A binder for this site on an actinomycete protein of the pyridoxamine 5'-phosphate oxidase family has to cover small nonpolar side chains and exposed backbone while accommodating the arginines and acids around them. Burying the former can pay, but stripping water from polar groups costs energy unless they find new partners. Every structure and binding effect described here is a computed prediction, not a measurement.

Target sequence: MNAARGLPEEVAALLRGSPDADIRAAVAHAGAEQAFPFLTVDGHGCPHSALLSRTELEPAPATGLLLAVVSGTRTRANLERDGRAGLIAVHGTVCSHLTLRLVGSRVISGESGSVLGCAFAVESHTAASLDIPLSPLGFRADGHIARLARIEQWERTATALATLRSAYGGEV

Starting 64-residue binder: SEDDVDFSGGELKFESKSGIKVYKLEKGYVKLVLSSGEEVIFKPLNKEDREWLIEYFIDEFKNQ

A model of the two together, with the target as the first chain:
């Protein structure tokens, strides 16, 4: 059996729904959000890891792609070199491992600098089940100031995702 | 400019029953035409990844 291609529905469900413009009000009391390990290959062929949140990831169901906003300097450089990436998503008792291939990108500039907007094809995915509930890695924002900072970051990435959606998402 | 590619042309590589089309374009581009008629343009990093992407879309849409 060949490894399945495309974005698995269970992972898409974790990512469905971009943050709205009113996210500040809705998330003001937020506790934690899942962190998604995002893996790239450095110039020596070694893995490099970063953490993304759902505010930096969006399914594009019409094209079957995964959209991502990448701000880290080393992560951007790695993707520009060979375009290979991985994503880890935890849902219930299952850990999904996605192998990604960069199929389009653009630099998106804003008031706080630039980010790399990426469109990924899901080359393969596998799922590991431990038949026990899993606890994903998470981001936590304790206190009012930290939550406001997270919300402002989410608003910036939501704007970048909208640009990517227009470029690579397609309409159904 | 740097993007003087004619996106309206290209070599048709695949067409599905629902009218989804995959085109190989010059300068490393790939065009996907959705069943709605909407066109989406991709630029993989290199020639090998472009060929891979064309096959990826064929596999994705061959039963549509």

The binder meets the site with two strands, a loop and a helix. Each mutant is made from the incumbent, the best design so far, and compared with it. All mutations are in the binder.

## Mutant 1: Asp49Lys and Phe61Ile

Both positions are in the binder's helix, where Asp49 forms a salt bridge with target Arg101 and Phe61 grazes target Ala62 and Thr63. The mutant is predicted to bind far worse, and no reliable complex emerges. Facing an arginine with a lysine is a plausible cause, though Ile61 may contribute.

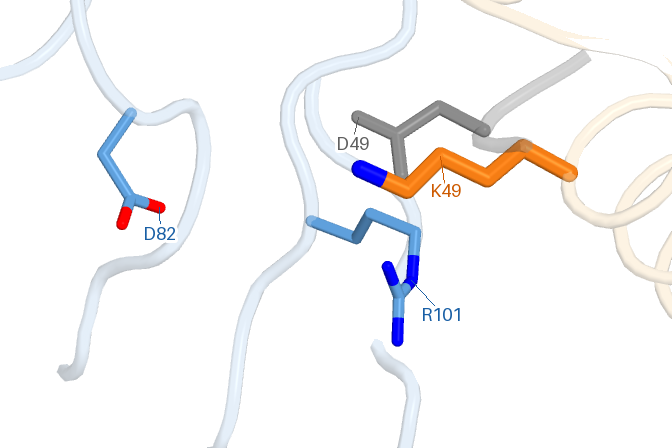
Asp49Lys beside target Asp82 and Arg101, with the old side chain gray, the new one orange and target residues blue. Only one of the repeated predictions is pictured each time, with dashes for its possible hydrogen bonds; the text follows the consensus of the predictions, so the two can differ.

## Mutant 2: Trp52Phe

Trp52, in the helix, lies against target Arg101, Ala121 and Glu123. The calculation favors the mutant, which becomes the incumbent. Phe52 keeps the same partners. Binder Tyr56 gains contact with target Gly64 and Leu65, and binder Glu55 pairs with target Arg5, although binder Lys43 loses its backbone hydrogen bond to target Val103. The smaller ring may let the helix settle more snugly.

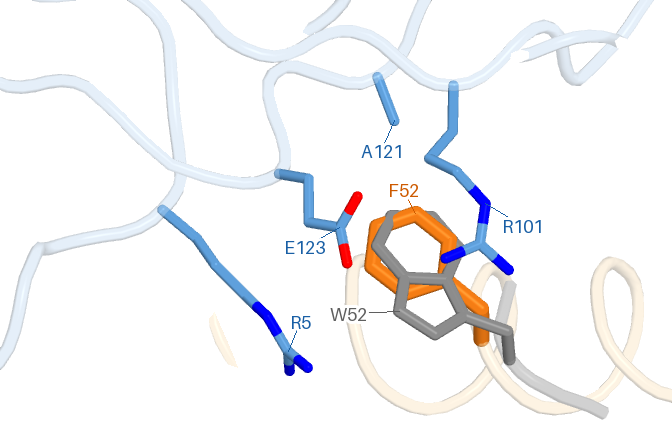
Trp52Phe with target Arg5, Arg101, Ala121 and Glu123.

## Mutant 3: Leu32Ile and Glu38Asp

These strand residues touch target Thr63 and Gly170, respectively. Together the mutations are strongly disfavored by the calculation. Ile32 still reaches Thr63, while Asp38 hydrogen-bonds to the backbone of target Glu171 but sits near its negative charge. Several small contacts around target residues 62 to 64 also vanish. Repulsion could be responsible, as could the altered branching at 32.

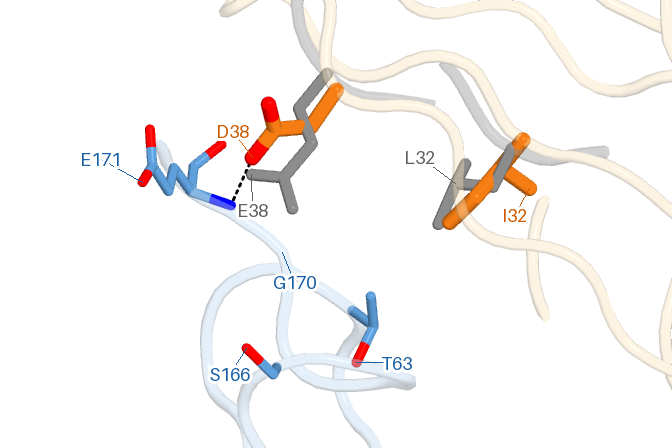
Glu38Asp and Leu32Ile with target Thr63, Gly170 and Glu171.

## Mutant 4: Glu38Asp and Leu45Val

Glu38 rests against target Gly170, and Leu45, in the loop before the helix, against target Asp82. Predicted binding is much worse. Asp38 again approaches the charge of Glu171, and the shorter Val45 only brushes target Leu102. Asp38 is the common suspect in this mutant and the previous one, but neither isolates it.

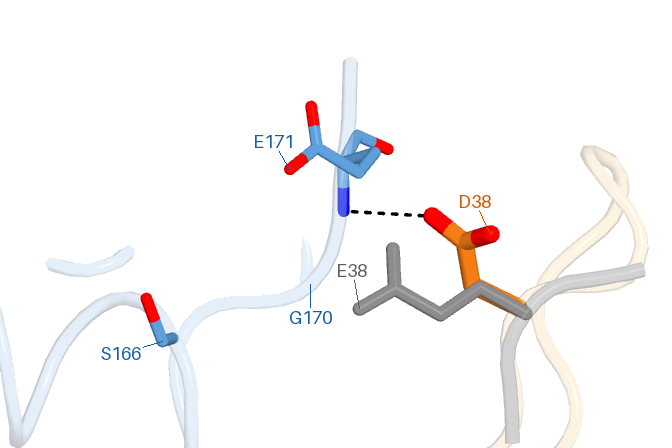
Glu38Asp near target Ser166, Gly170 and Glu171.

## Mutant 5: Lys43Ala and Glu60Arg

Loop residue Lys43 makes glancing contact with target Val103, and Glu60 in the helix touches target Gly64. The calculation sees essentially no difference, so the incumbent stays. Ala43 restores the backbone hydrogen bond to Val103, and Arg60 lies along target Thr63 and Gly64 while bonding to the backbone of target Pro61. Contacts lost by binder Tyr56 and Phe61 may offset these gains.

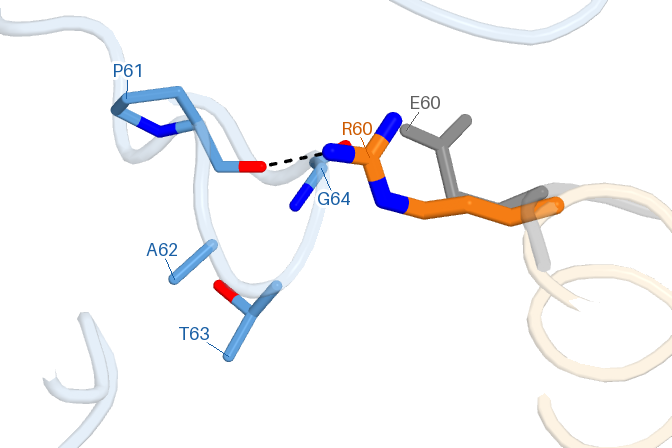
Glu60Arg beside target Pro61, Thr63 and Gly64.

## Mutant 6: Tyr23Phe and Glu60Phe

Tyr23 sits in a strand without any persistent target contact, while Glu60 touches target Gly64. This mutant is predicted to bind better, and both mutations are carried forward. Phe60 spreads across target Arg5, Gly6, Thr63 and Gly64. Nearby, binder Tyr56 gains a hydrogen bond to the Gly6 backbone and binder Phe57 reaches target Leu65, though the Glu55 salt bridge goes. A nonpolar group probably covers these glycine-containing loops better than a carboxylate does. Phe23 stays off the interface, but an indirect contribution cannot be excluded.

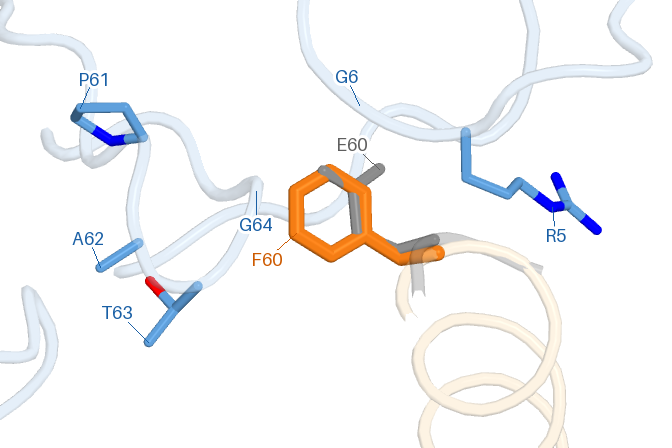
Glu60Phe with target Arg5, Gly6, Thr63 and Gly64.

## Mutant 7: Lys43Arg and Leu53Phe

Lys43 skims target Val103, and Leu53 presses against the same valine from the helix. The pair is heavily disfavored by the calculation, which finds no trustworthy binding arrangement. A phenyl ring may be too bulky for the space over Val103, but that remains a guess, with Arg43 also present.

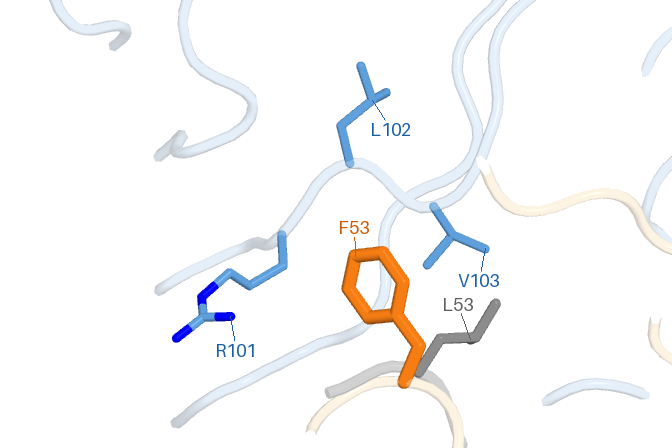
Leu53Phe beside target Arg101, Leu102 and Val103.

## Mutant 8: Asp49Tyr

This single mutation replaces the salt-bridge partner of target Arg101. The mutant is predicted to bind far worse. Tyr49 lies against Arg101 and hydrogen-bonds to the backbone of target Gly83 and Arg84, while binder Glu48 takes over the salt bridge and binder Leu45 leaves target Asp82. These substitutes apparently cannot make up for a compact acid placed right by the arginine.

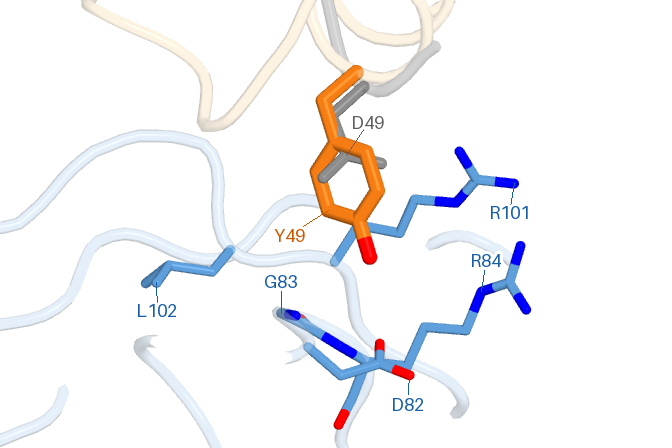
Asp49Tyr with target Gly83, Arg84 and Arg101.

## Mutant 9: Glu38Met and Val40Leu

In the incumbent, Glu38 touches target Gly170 and bonds to the backbone of target Glu171, close to its like charge. Val40, on the same strand, meets target Tyr168. The double mutant is favored by the calculation and takes over as incumbent. Met38 keeps the Gly170 contact, shedding both the hydrogen bond and the charge conflict, and Leu40 stays on Tyr168. Relief of repulsion is a reasonable explanation, though leucine may also fit better.

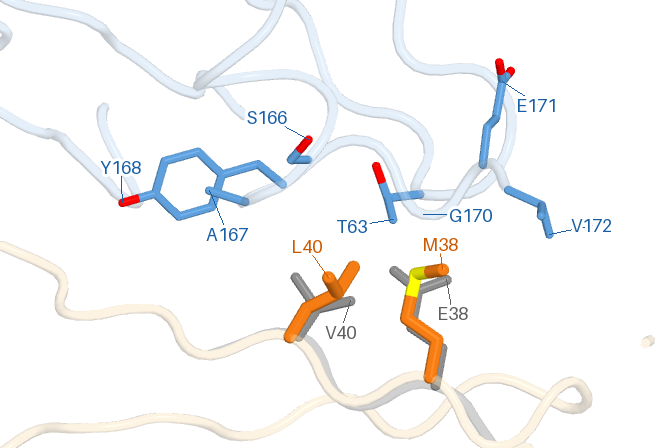
Glu38Met and Val40Leu with target Tyr168, Gly170 and Glu171.

## Mutant 10: Leu40Tyr and Asp49Glu

Leu40 contacts target Tyr168, and Asp49 pairs with target Arg101. Here predicted binding falls sharply. Glu49 preserves the salt bridge, and Tyr40 reaches target Thr63 and residues 167 to 169. However, binder Leu34 and Met38 come away from target Gly170, and binder Leu45 from target Leu102. The large ring may prop the strands off the surface, or the longer acid may shift the helix.

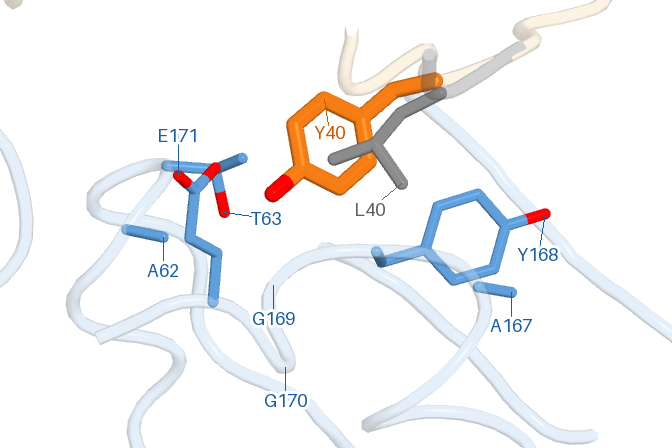
Leu40Tyr among target Thr63, Ala167, Tyr168 and Gly169.

## Mutant 11: Leu45Arg and Phe60Gln

Leu45 lies against target Asp82 and Leu102, while Phe60 covers target Arg5, Gly6, Thr63 and Gly64. The mutant is predicted to bind worse. Arg45 turns toward the backbone of target Glu80 and Arg81 and forms hydrogen bonds there, while Gln60 makes only faint contact with its neighborhood. Both mutations trade nonpolar cover for a polar group that water could satisfy, which likely explains the loss.

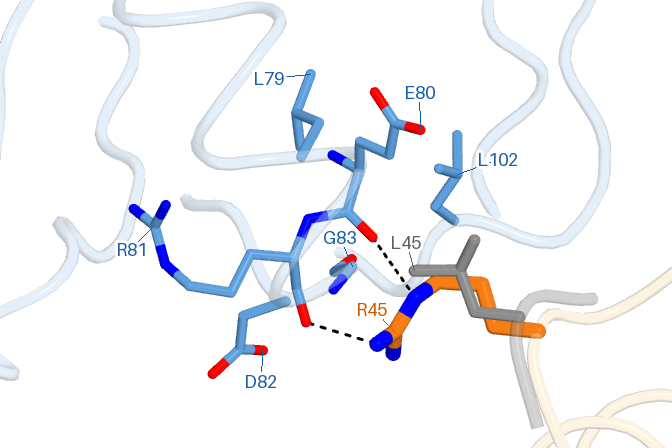
Leu45Arg near target Glu80, Arg81, Asp82 and Leu102.

## Mutant 12: Leu45Phe and Phe52Glu

Leu45 touches target Asp82 and Leu102, and Phe52 sits over target Arg101, Ala121 and Glu123. The calculation disfavors this combination by a wide margin. Phe45 extends across target residues 80 to 83 and keeps Leu102, but Glu52 abandons the ring's partners and merely grazes target Arg5. Uncovering that patch, with an acid introduced near Glu123, seems the likelier cause, although Phe45 is not cleared.

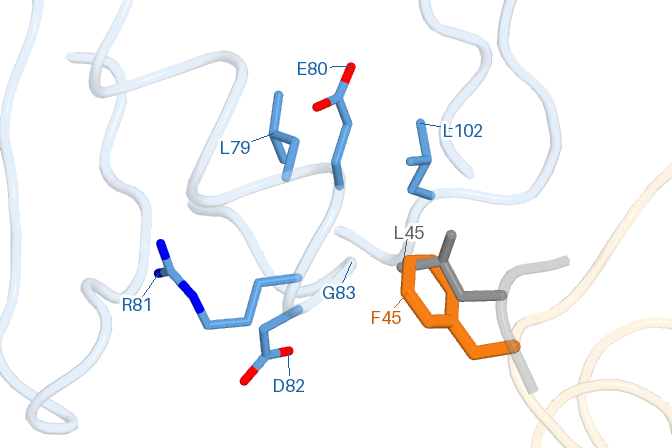
Leu45Phe with target Glu80, Arg81, Asp82, Gly83 and Leu102.

## Mutant 13: Leu40Thr and Asn46Ser

Leu40 leans on target Tyr168, whereas loop residue Asn46 has no lasting target partner. Binding is predicted to be much worse, and the complex cannot be modelled with confidence. A small polar threonine may be a poor partner for the tyrosine ring. Ser46 could also disturb the start of the helix.

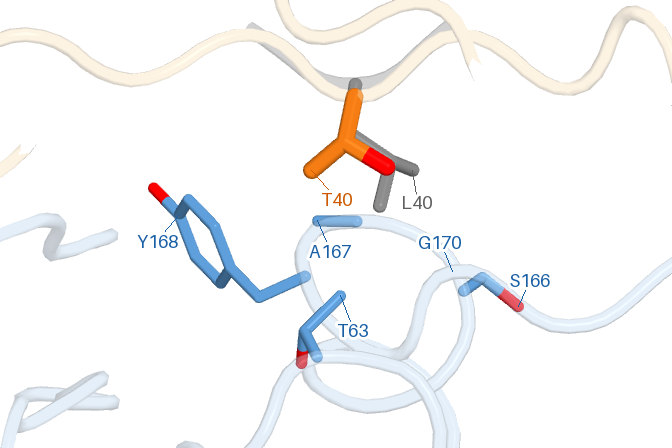
Leu40Thr near target Thr63, Tyr168 and Gly170.

## Mutant 14: Glu48Lys

Glu48, early in the helix, has only marginal contact with target Arg101. Its replacement is strongly disfavored by the calculation. Lys48 makes no consistent target contact, so the contacts do little to explain so large an effect. Charge acts at a distance, however, and reversing it may weaken the attraction to Arg101.

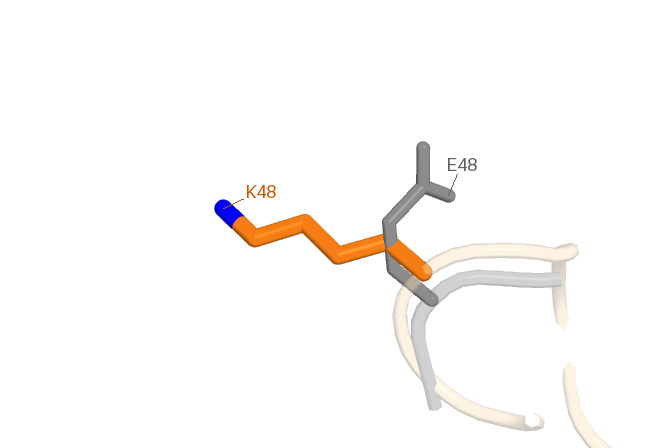
Glu48Lys, with no target residue close enough to be drawn.

## Mutant 15: Phe42Asp and Phe52Tyr

Strand residue Phe42 nestles among target Leu65, Val103 and Tyr168, and Phe52 covers target Arg101, Ala121 and Glu123. The mutant is predicted to bind far worse, with no dependable docking. Putting a carboxylate into the hydrophobic cluster at 42 should be costly, so this says little about whether 52 tolerates a hydroxyl.

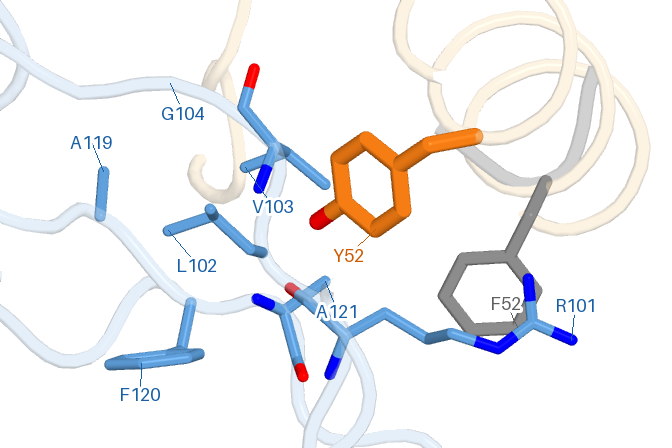
Phe52Tyr, laid onto the earlier design's pose, near target Arg101, Val103 and Ala121.

## Mutant 16: Phe60Leu

Phe60 spans target Arg5, Gly6, Thr63 and Gly64. Predicted binding is about the same with leucine, and the incumbent is retained. Leu60 keeps Arg5 and Thr63 but loses the glycines, and a few nonpolar contacts lapse elsewhere. The position seems to value hydrophobic bulk without requiring a ring.

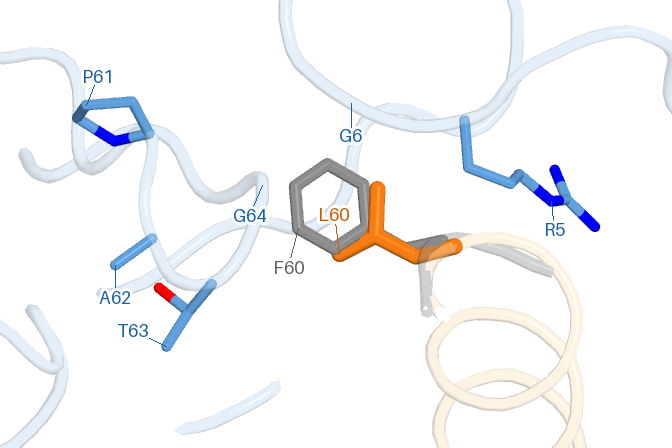
Phe60Leu with target Arg5, Gly6, Thr63 and Gly64.

## Mutant 17: Met38Leu and Tyr56Asn

Met38 touches target Gly170. Tyr56, in the helix, fits among target Arg5, Gly64, Leu65, Ala121 and Val122, hydrogen-bonding to the backbone of Gly6, Gly64 and Val122. The calculation weighs heavily against the mutant. Leu38 keeps its contact, but Asn56 scarcely reaches the tyrosine's partners and makes none of its hydrogen bonds. Emptying this niche is the probable cause.

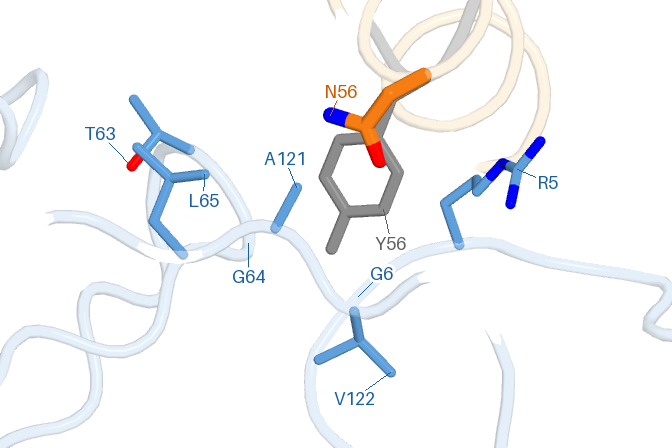
Tyr56Asn with target Arg5, Gly6, Gly64, Leu65, Ala121 and Val122.

## Mutant 18: Phe57Tyr

Phe57, also in the helix, contacts target Leu65. The added hydroxyl leaves predicted binding essentially unchanged and is not carried forward. Tyr57 moves onto target Thr63 and bonds to its backbone, while both it and binder Tyr56 lose Leu65. The new bond may simply balance the lost packing.

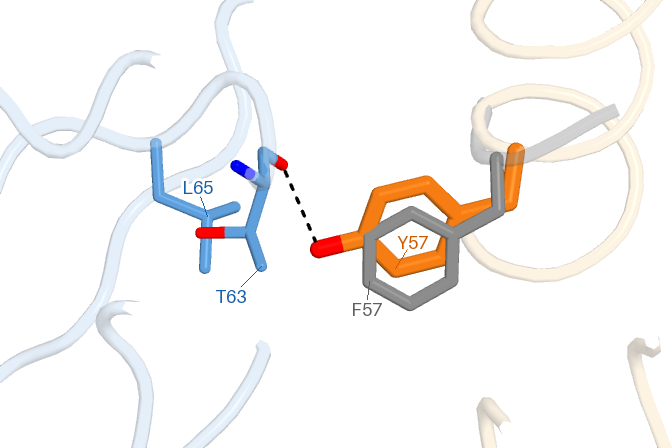
Phe57Tyr beside target Thr63 and Leu65.

## Mutant 19: Leu40Met and Tyr56Leu

Leu40 meets target Tyr168, and Tyr56 occupies its backbone-lined niche by target Gly64 and Val122. This mutant is predicted to bind much worse. Met40 keeps Tyr168 and adds target Thr63 and Gly170, but Leu56 retains only target Ala121. Though neither Tyr56 mutation is isolated, together they suggest that the niche needs both the ring's reach and its hydroxyl.

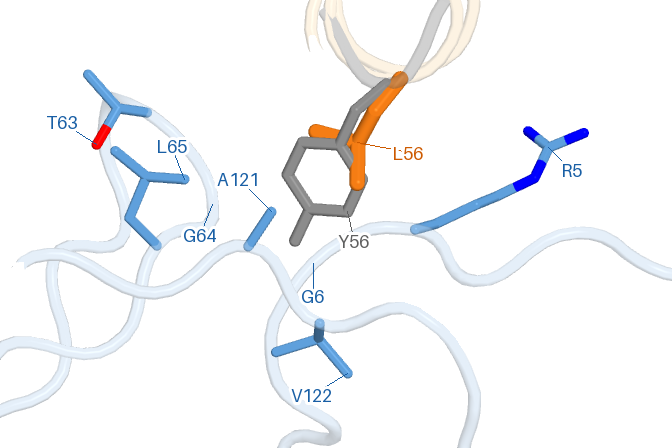
Tyr56Leu with target Gly6, Gly64, Ala121 and Val122.

## What the target asks of a binder

The best design is mutant 9, which carries Tyr23Phe, Glu38Met, Val40Leu, Trp52Phe and Glu60Phe. It is predicted to bind far better than the starting design, with a confidently modelled interface.

Final sequence: SEDDVDFSGGELKFESKSGIKVFKLEKGYVKLVLSSGMELIFKPLNKEDREFLIEYFIDFFKNQ

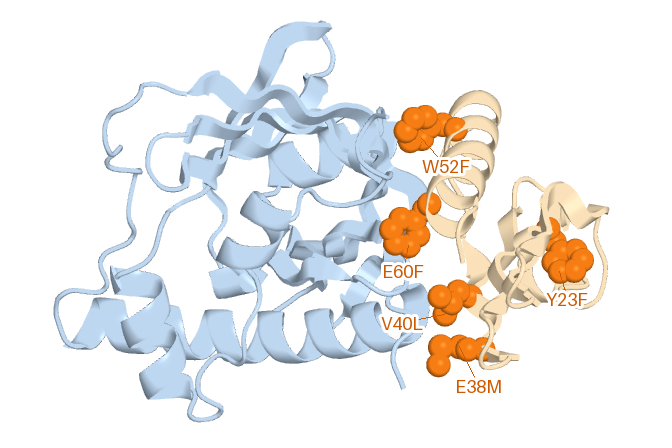
The final complex, with the target pale blue, the binder pale orange and side chains that differ from the start as orange spheres.

The predictions favor a hydrophobic center, with binder Phe42, Leu53 and Phe57 covering the patch formed by target Leu65, Val103 and Tyr168. Tyrosine is also tolerated at 57. Beside them, binder Tyr56 combines packing with hydrogen bonds to exposed target backbone. Phenylalanine is preferred to tryptophan at binder position 52, and either phenylalanine or leucine serves at 60. Around the rim they favor medium-sized nonpolar residues: binder Leu32 on target Thr63, Leu34 and Met38 on target Gly170, Leu40 on target Tyr168, and Leu45 by target Leu102.

They also favor acids facing the target's arginines, with binder Asp49 and Glu48 toward Arg101 and binder Asp59 paired with Arg5. The clearest things to avoid are lysine at binder position 48 and tyrosine at 49, each tested alone. Paired mutations argue less directly against an acid at 38 near target Glu171, charges at 42 or 52, smaller residues at 56, bulky rings at 40 or 53, and threonine at 40. In these predictions, extra contacts or hydrogen bonds are no guarantee of improvement when existing packing or charge pairing is given up.